Client: The target is a bacterial MazG-related protein: MQNIKAALIWITDILKKHHVLFQITGGLAARAYGATRPIEDIDIDIPEDKFDIIKNEVAGFITYGPDQFKSNTWDLLLMTLNYQGQVIDLSGAYQTKIFNGKTGLWQGLSEDLSKTHSKNILGLQLPVIPLDVLIAYKEALSREVDIIDIQEIAKVRLGSKP

The starting minibinder is: MRIVKVLALEDDDDEYIVIVFFEDGRVSVRPVVPDDENPDILHVFDSNGREEVYELRDDKLVLIRR

Co-folded model of the target and the binder:
């Protein structure tokens, strides 16, 4: 995880320099809530209208986009960076849609970058996606790794009462 | 598919998230409203909007009314 911390400092310093609201999401956010599954990528949500200014700051590190990315389950604005071997995915926060196989419908994620929770990640205090939003999108996707993350978070938080 | 576990989690805002685990490994998140008078009673709604009432006992949910 040494590359993860350096990459986090680097990208979050750029986001803060430009006054871009953001949140840590994905597997790293799940770890902040107690999951133990190893992660490979840093996932960060930013507003879609901020991609152009960040693109100019990180141009030499871009390996994909910014571009609309659509798969069978995701429809979002995506820019992927490689910083000293560490992959960082920047995703649009407000217009992302996921396909919910249970309902047969595409749905939004109900994200609000002004309502993050500050969490300690590798000694850094960072804005993290709220737990209910994290669990909701992982439940909607229900990939094997999403179910593992939900189960590990549930186990830790039931055992950790104030 | 058959439900094998129902768990209640508190989030950082002291609100409950109810997670249903199915026999095939799927999970489902349910809307929940805490009881106004008894903090150990949770009103949980299924995917059709039907209410189930649970009592929280030692971190386990016990269905008391459907």
């Amino acid at each position: 995880m040494q590359n993860i911390k350096a990459a986090l400092i680097w990208i979050t310093d750029i986001l803060k320099k430009h006054h871009v609201l953001f949140q840590i999401t994905g597997g790293l956010a799940a770890r902040a809530y107690g999951a133990t599954r190893p992660i490979e990528d840093i996932d960060i949500d930013i507003p879609e209208d901020k991609f152009d200014i960040i693109k100019n700051e990180v141009a030499g590190f871009i390996t994909y986009g910014p571009d609309q990315f659509k798969s069978n389950t995701w429809d979002l604005l995506l820019m992927t960076l490689n910083y000293q071997g560490q992959v960082i995915d920047l995703s649009g926060a407000y217009q992302t849609k996921i396909f919910n196989g249970k309902t047969g419908l595409w749905q939004g994620l109900s994200e609000d970058l002004s309502k993050t929770h500050s969490k300690n990640i590798l000694g850094l205090q960072l804005p993290v996606i709220p737990l209910d939003v994290l669990i909701a999108y992982k439940e909607a996707l229900s990939r094997e790794v999403d179910i593992i993350d939900i189960q590990e978070i549930a186990k830790v938080r039931l055992g950790s009462k104030p | 598919m058959r439900i094998v576990k129902v768990l209640a989690l508190e989030d950082d805002d002291d609100e409950y998230i109810v997670i249903v685990f199915f026999e095939d490994g799927r999970v489902s998140v349910r809307p929940v409203v805490p009881d106004d008078e008894n903090p150990d009673i949770l009103h949980v709604f299924d995917s059709n909007g039907r209410e189930e009432v649970y009592e929280l006992r030692d971190d386990k949910l016990v269905l008391i009314r459907r």

Consultant: All structures and outcomes here are computed predictions, not measurements.

Client: What does Gly25Phe + Val29Lys do to the binder?

Consultant: The variant ranks lower than the start. Gly25 only grazes target Ile147, while Val29 rests against target Glu139. Lysine might seem suited to that glutamate, but the variant cannot be placed reliably, and neither change can be blamed alone.

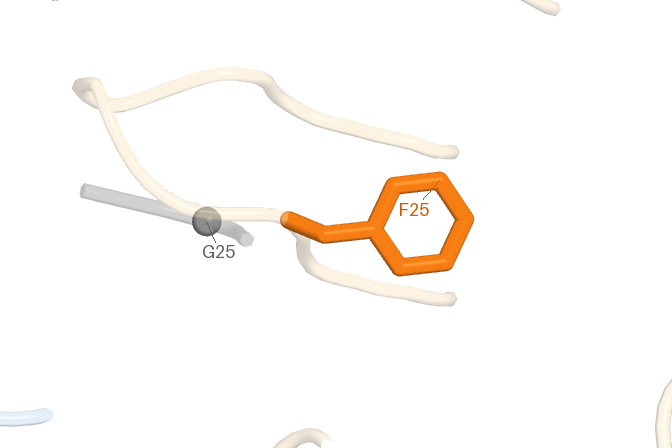
Gly25Phe has its old side chain in gray and its new one in orange; target residues, blue in close-ups, are too distant to appear here. Dashes in these pictures mark polar contacts in a single prediction; the description keeps to bonds found in a majority of the models.

Client: And Ile17Lys?

Consultant: It is a poorer predicted binder. Ile17, on the binder's second strand, lies against the target's helical Leu131, Asp132 and Ile135. Lysine leaves the docking uncertain, probably because losing hydrophobic packing costs more than a charge near Asp132 repays.

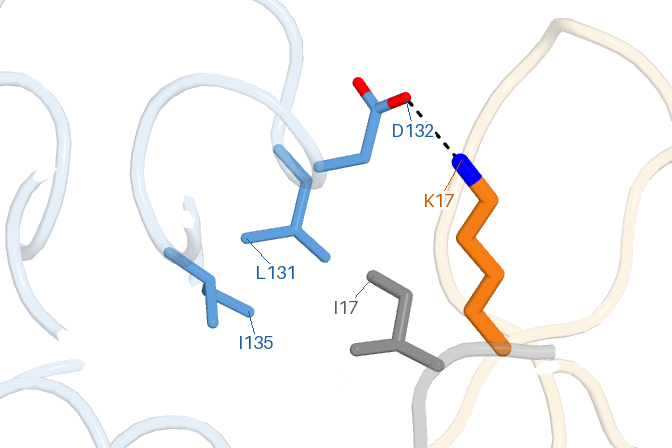
Ile17Lys is shown with target Leu131, Asp132 and Ile135.

Client: What about Asp13Lys + Ser28Asn?

Consultant: The modelled interaction gets weaker. Loop residue Asp13 brushes target His117, and Ser28, on the third strand, skims target Lys102 and Glu139. The variant has no dependable placement, which such marginal contacts do not explain.

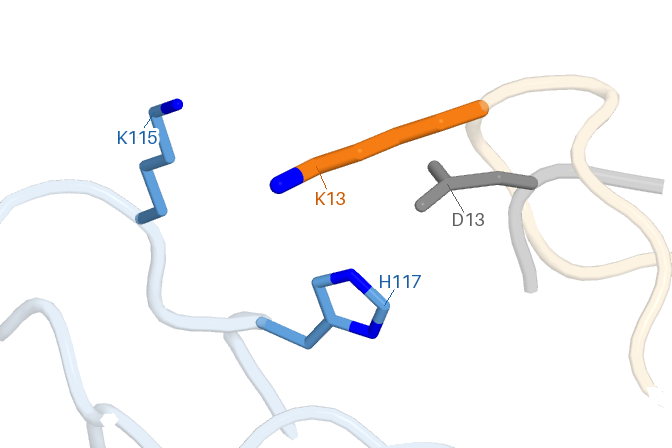
Asp13Lys appears with target Lys115 and His117.

Client: How does Val27Lys fare?

Consultant: It is predicted to destabilize the complex. Val27, on the third strand, hydrogen-bonds through its backbone to target Lys102 and sits against Glu139 and Ile147. No clear binding arrangement emerges with lysine, whose long, charged side chain may fit poorly beside the target's isoleucine.

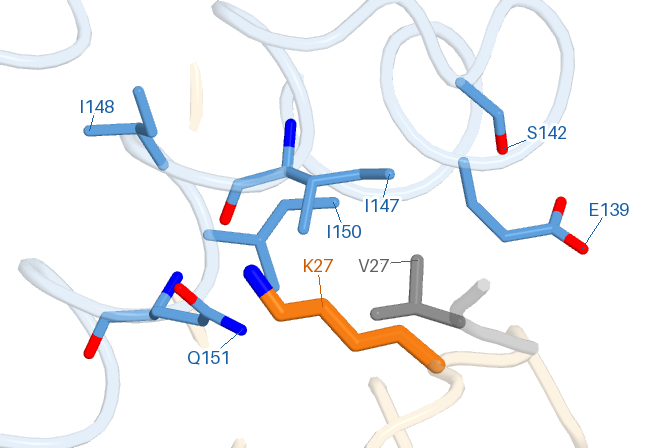
Val27Lys is overlaid on the earlier pose, with target residues including Glu139, Ile147 and Ile150.

Client: What happens with Glu10Tyr + Gly25Val?

Consultant: It ranks lower. Glu10, on the first strand, makes a backbone hydrogen bond to target Arg157, but the variant's contacts are uncertain. Both variants replacing Gly25 lose ground, so glycine's flexibility may matter, though neither isolates it.

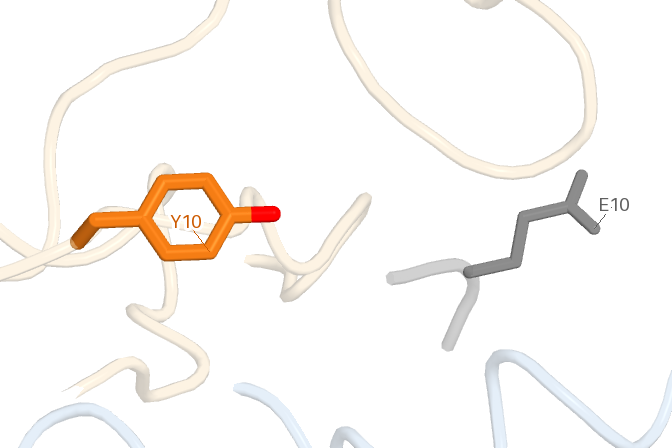
Glu10Tyr is overlaid on the earlier pose, with no target residue near enough to draw.

Client: And Asp13Thr alone?

Consultant: This is a poorer predicted binder, with no settled position on the target. Since Asp13 only brushes target His117, packing hardly explains it; aspartate may help shape the loop or supply useful charge.

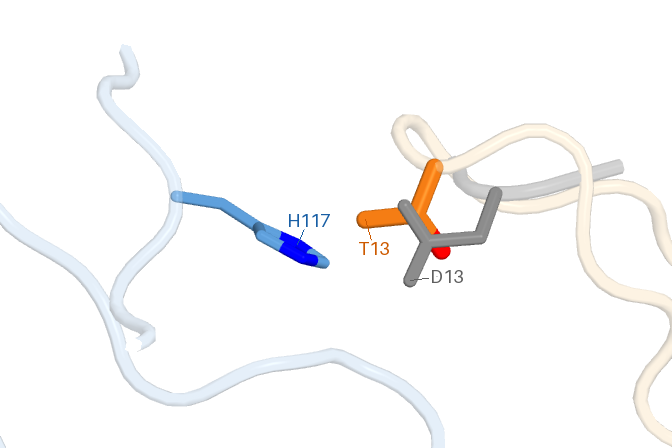
Asp13Thr is shown beside target His117.

Client: What of Asp11Leu + Asp12Ser?

Consultant: The modelled interaction weakens. Binder Asp11 touches target Leu131 but lies near the like-charged Asp132, so leucine looks plausible. Binder Asp12, however, contacts target His117 and forms salt bridges with Lys119 and Arg157, which serine cannot make. That loss may explain the variant's doubtful docking.

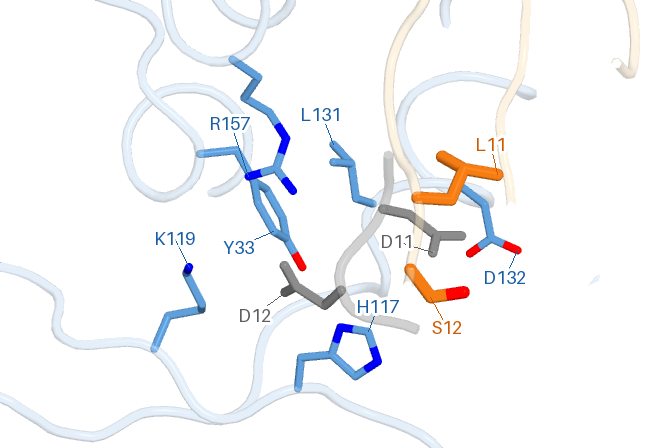
Asp11Leu + Asp12Ser appears with target residues including Lys119, Leu131, Asp132 and Arg157.

Client: How about Phe21Tyr?

Consultant: It ranks lower, so the start remains the running best. Phe21, on the second strand, leans on target Gln151. Tyrosine adds only a hydroxyl, yet the placement becomes unreliable; perhaps that group lacks room or a partner.

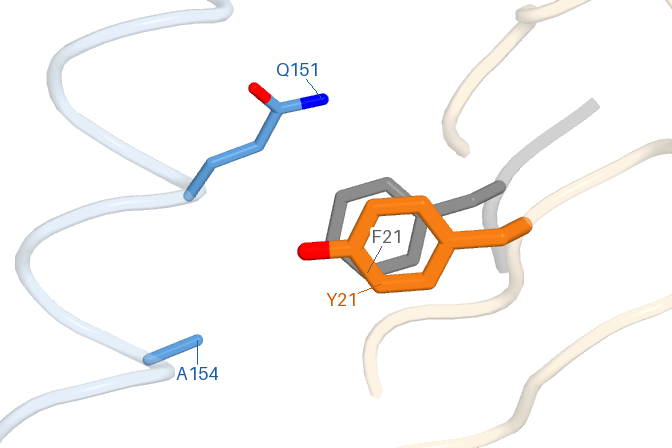
Phe21Tyr is shown with target Gln151 and Ala154.

Client: And Glu10Arg?

Consultant: It is a better predicted binder and becomes the running best. The backbone hydrogen bond to target Arg157 persists, and arginine also reaches target Pro162. Its longer side chain may help, as may the reversal of charge.

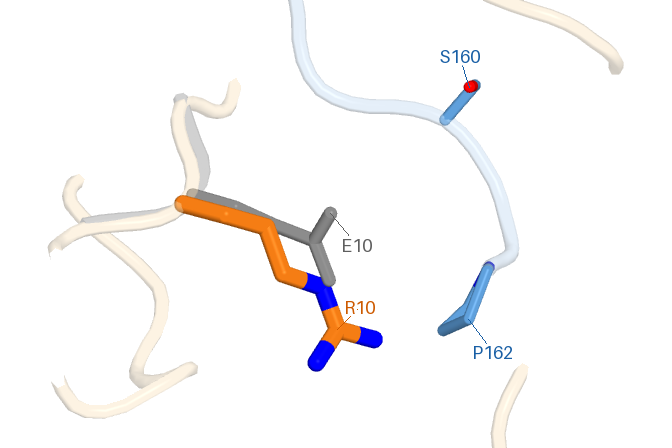
Glu10Arg appears with target Ser160 and Pro162.

Client: What does Val29Trp do on that background?

Consultant: It ranks far lower. Val29, on the third strand, sits against target Glu139, and with tryptophan no convincing complex emerges. The large ring probably crowds that helix.

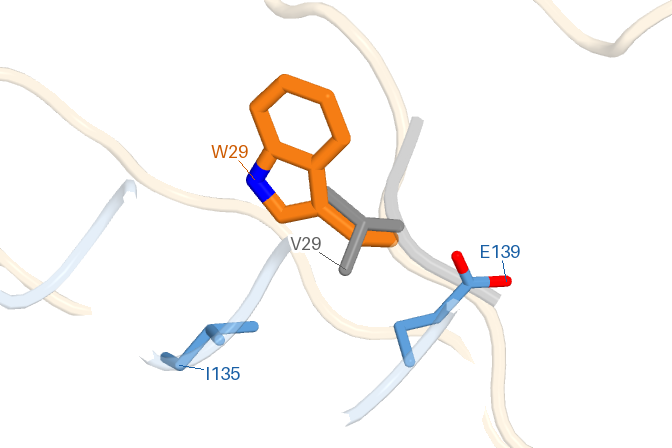
Val29Trp is shown with target Ile135 and Glu139.

Client: And Arg10Leu + Val32Pro?

Consultant: The modelled interaction gets much weaker, and the docking is unresolved. The arginine that reaches target Pro162 is gone. Binder Val32 has no lasting target contact, but proline lacks a backbone amide hydrogen and could disrupt the fourth strand. Either change could be responsible.

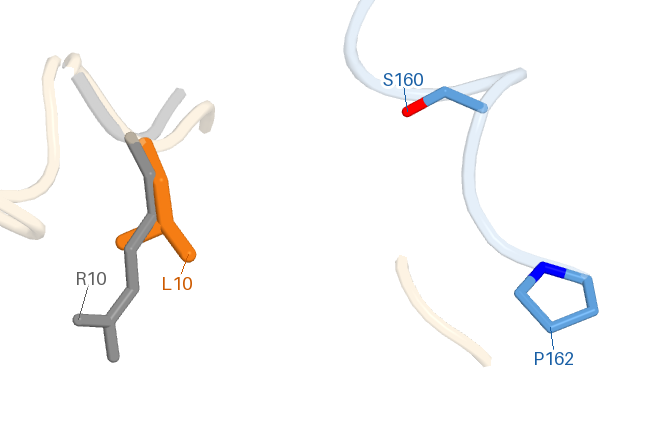
Arg10Leu appears with target Ser160 and Pro162.

Client: What about Asp40Asn?

Consultant: It ranks about the same and is not kept. This loop position loses its salt bridge to target Lys161, and binder Arg10 loses contact with target Pro162. Neither contact seems essential, which cautions against crediting Pro162 alone for arginine's benefit.

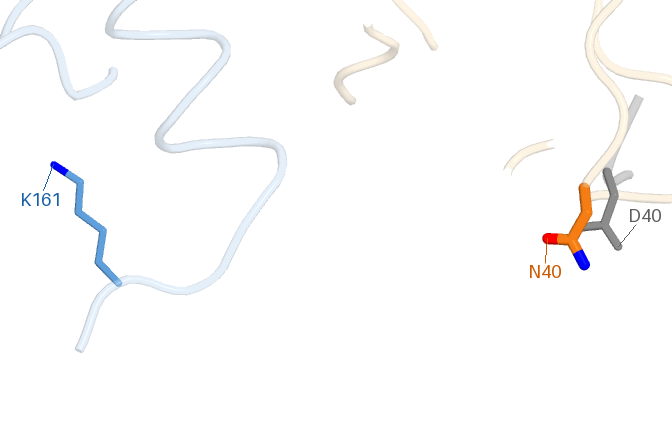
Asp40Asn is shown beside target Lys161.

Client: How does Leu9Ile fare?

Consultant: It is a far better predicted binder and is carried forward. In the preceding running best, Leu9 on the first strand contacts target Ala154; isoleucine also meets Arg157 and Leu158, although binder Ile19 loses contact with target Ile135. Branching nearer the backbone probably fits the end of this target helix more snugly.

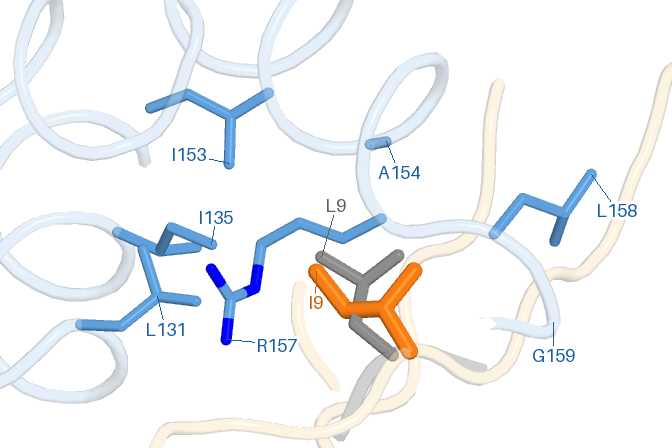
Leu9Ile appears with target residues including Ala154, Arg157 and Leu158.

Client: And Asp12Leu + Val27Met?

Consultant: The pair is predicted to destabilize the complex greatly. Leu12 still touches target His117 but forfeits the salt bridges to Lys119 and Arg157. Met27 trades the backbone hydrogen bond to target Lys102 for packing against Glu139, Ser142, Ile147 and Ile150. Elsewhere, binder Leu7 shifts from target Leu158 to Gln151 and Ala154, binder Ile9 gains target Ile135, and binder Asp13 loses the hydrogen bond it now makes to His117. Added packing apparently cannot replace the polar links, though the changes are not separated.

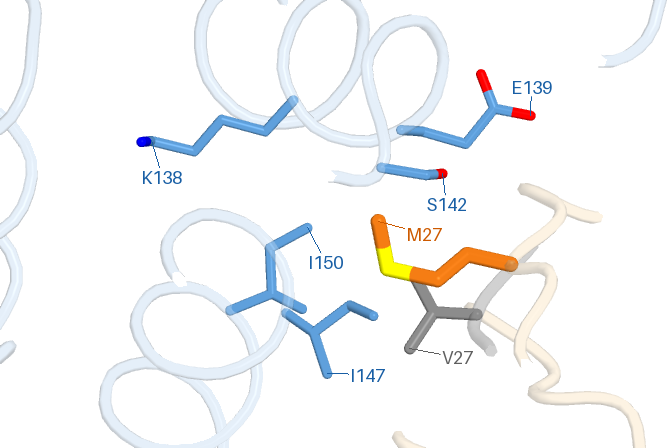
Val27Met is shown with target Lys138, Glu139, Ser142, Ile147 and Ile150.

Client: What happens with Asp59Gly + Val62Thr?

Consultant: It ranks higher, and both changes join the running best. Loop position 59 only skims target Leu158 and Gly159 before and after, and position 62, on the seventh strand, has no persistent target contact either way. The contacts do not explain the gain.

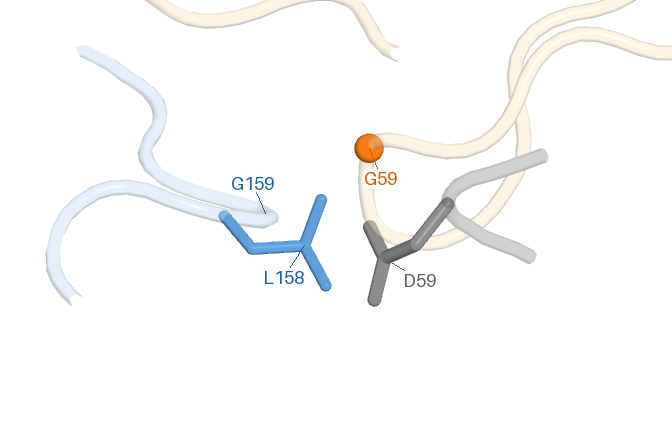
Asp59Gly appears with target Leu158 and Gly159.

Client: And Asp14Gly?

Consultant: The modelled interaction is essentially unchanged, so Asp14 stays. This second-strand residue touches target Pro162, and glycine gives that up, suggesting the contact contributes little.

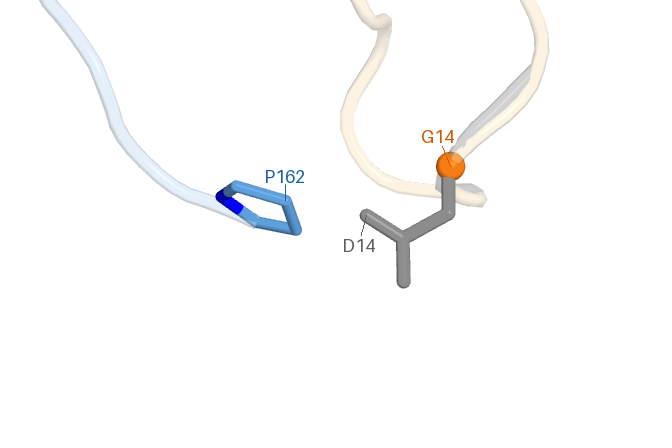
Asp14Gly is shown beside target Pro162.

Client: What of Asp13His + Phe21Asn?

Consultant: It is a much poorer predicted binder, without a trustworthy placement. In the running best, Asp13 hydrogen-bonds to target His117 and Phe21 lies against target Gln151. Histidine may disturb that bond, and small, polar asparagine lacks the ring's broad surface; both could contribute.

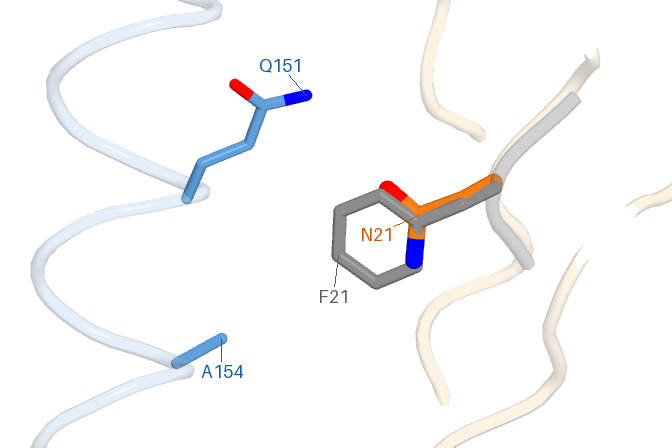
Phe21Asn appears with target Gln151 and Ala154.

Client: How about Ile9Tyr + Ile17His?

Consultant: It ranks far lower, and its contacts cannot be assigned. Ile9 fits against target Ala154 and Arg157, and Ile17 against target Leu131, Asp132 and Ile135. More polar, flat rings probably suit these close-fitting sites poorly, though their separate effects are unknown.

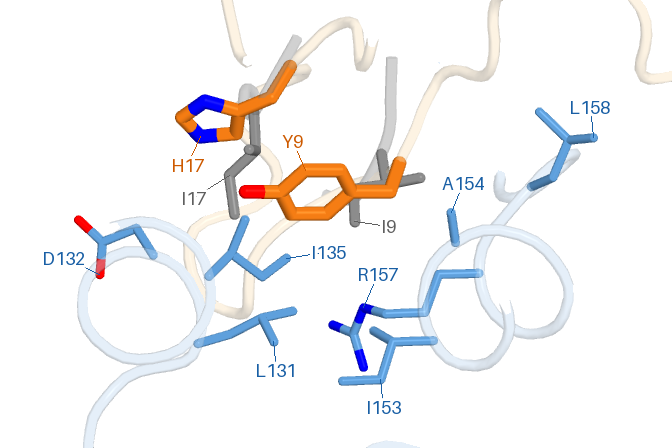
Ile9Tyr + Ile17His is shown with target residues including Leu131, Ile135, Ala154 and Arg157.

Client: And Phe21Met + Asp58Leu?

Consultant: The modelled interaction gets weaker. Met21 keeps contact with target Gln151, while loop position 58 goes from grazing target Leu158 and Gly159 to grazing only Leu158. Binder Val27 even gains contact with target Ile147 and Ile150. Losing the ring or the loop's charge may matter, but the contacts give no clear cause.

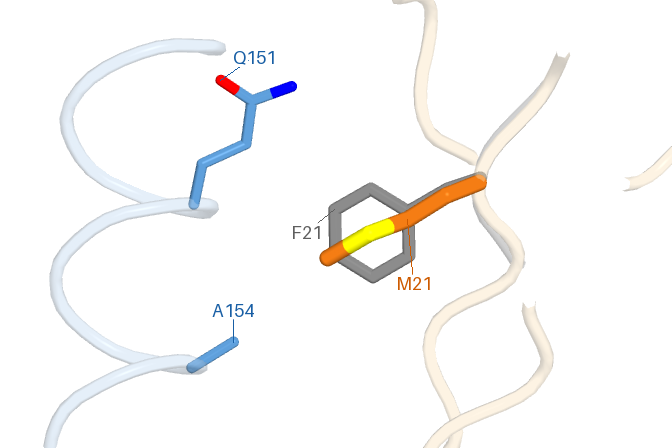
Phe21Met appears with target Gln151 and Ala154.

Client: Which design ranks highest overall?

Consultant: The one carrying Leu9Ile + Glu10Arg + Asp59Gly + Val62Thr, a far better predicted binder than the start, with a confidently modelled interface: MRIVKVLAIRDDDDEYIVIVFFEDGRVSVRPVVPDDENPDILHVFDSNGREEVYELRDGKLTLIRR

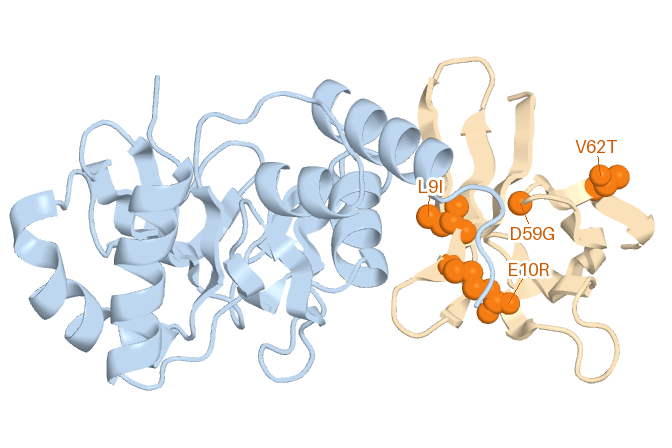
The final complex shows the target in pale blue and the binder in pale orange, with side chains that differ from the start as orange spheres.

Client: So what does this target want from a binder?

Consultant: The predictions favor strands that lay closely fitting hydrophobic side chains against its helices. Binder Ile9 meets target Ala154 and Arg157, and outranks leucine there; binder Ile17 covers target Leu131, Asp132 and Ile135. Around them, binder Leu7, Ile19, Phe21 and Val29 meet target Leu158, Ile150, Gln151 and Glu139, respectively.

They also favor keeping the polar anchors: binder Asp12 paired with target Lys119 and Arg157, binder Asp13 bonded to target His117, and backbone hydrogen bonds from binder Arg10 and Val27 to target Arg157 and Lys102. Arginine is preferred to glutamate at position 10, while Gly59 and Thr62 are supported only as a pair.

On the binder, the predictions argue against lysine at 17 or 27, tryptophan at 29, tyrosine at 21 and threonine at 13. Less certainly, because the changes come paired, they discourage replacing Gly25 or trading Asp12's charge for extra hydrophobic contact.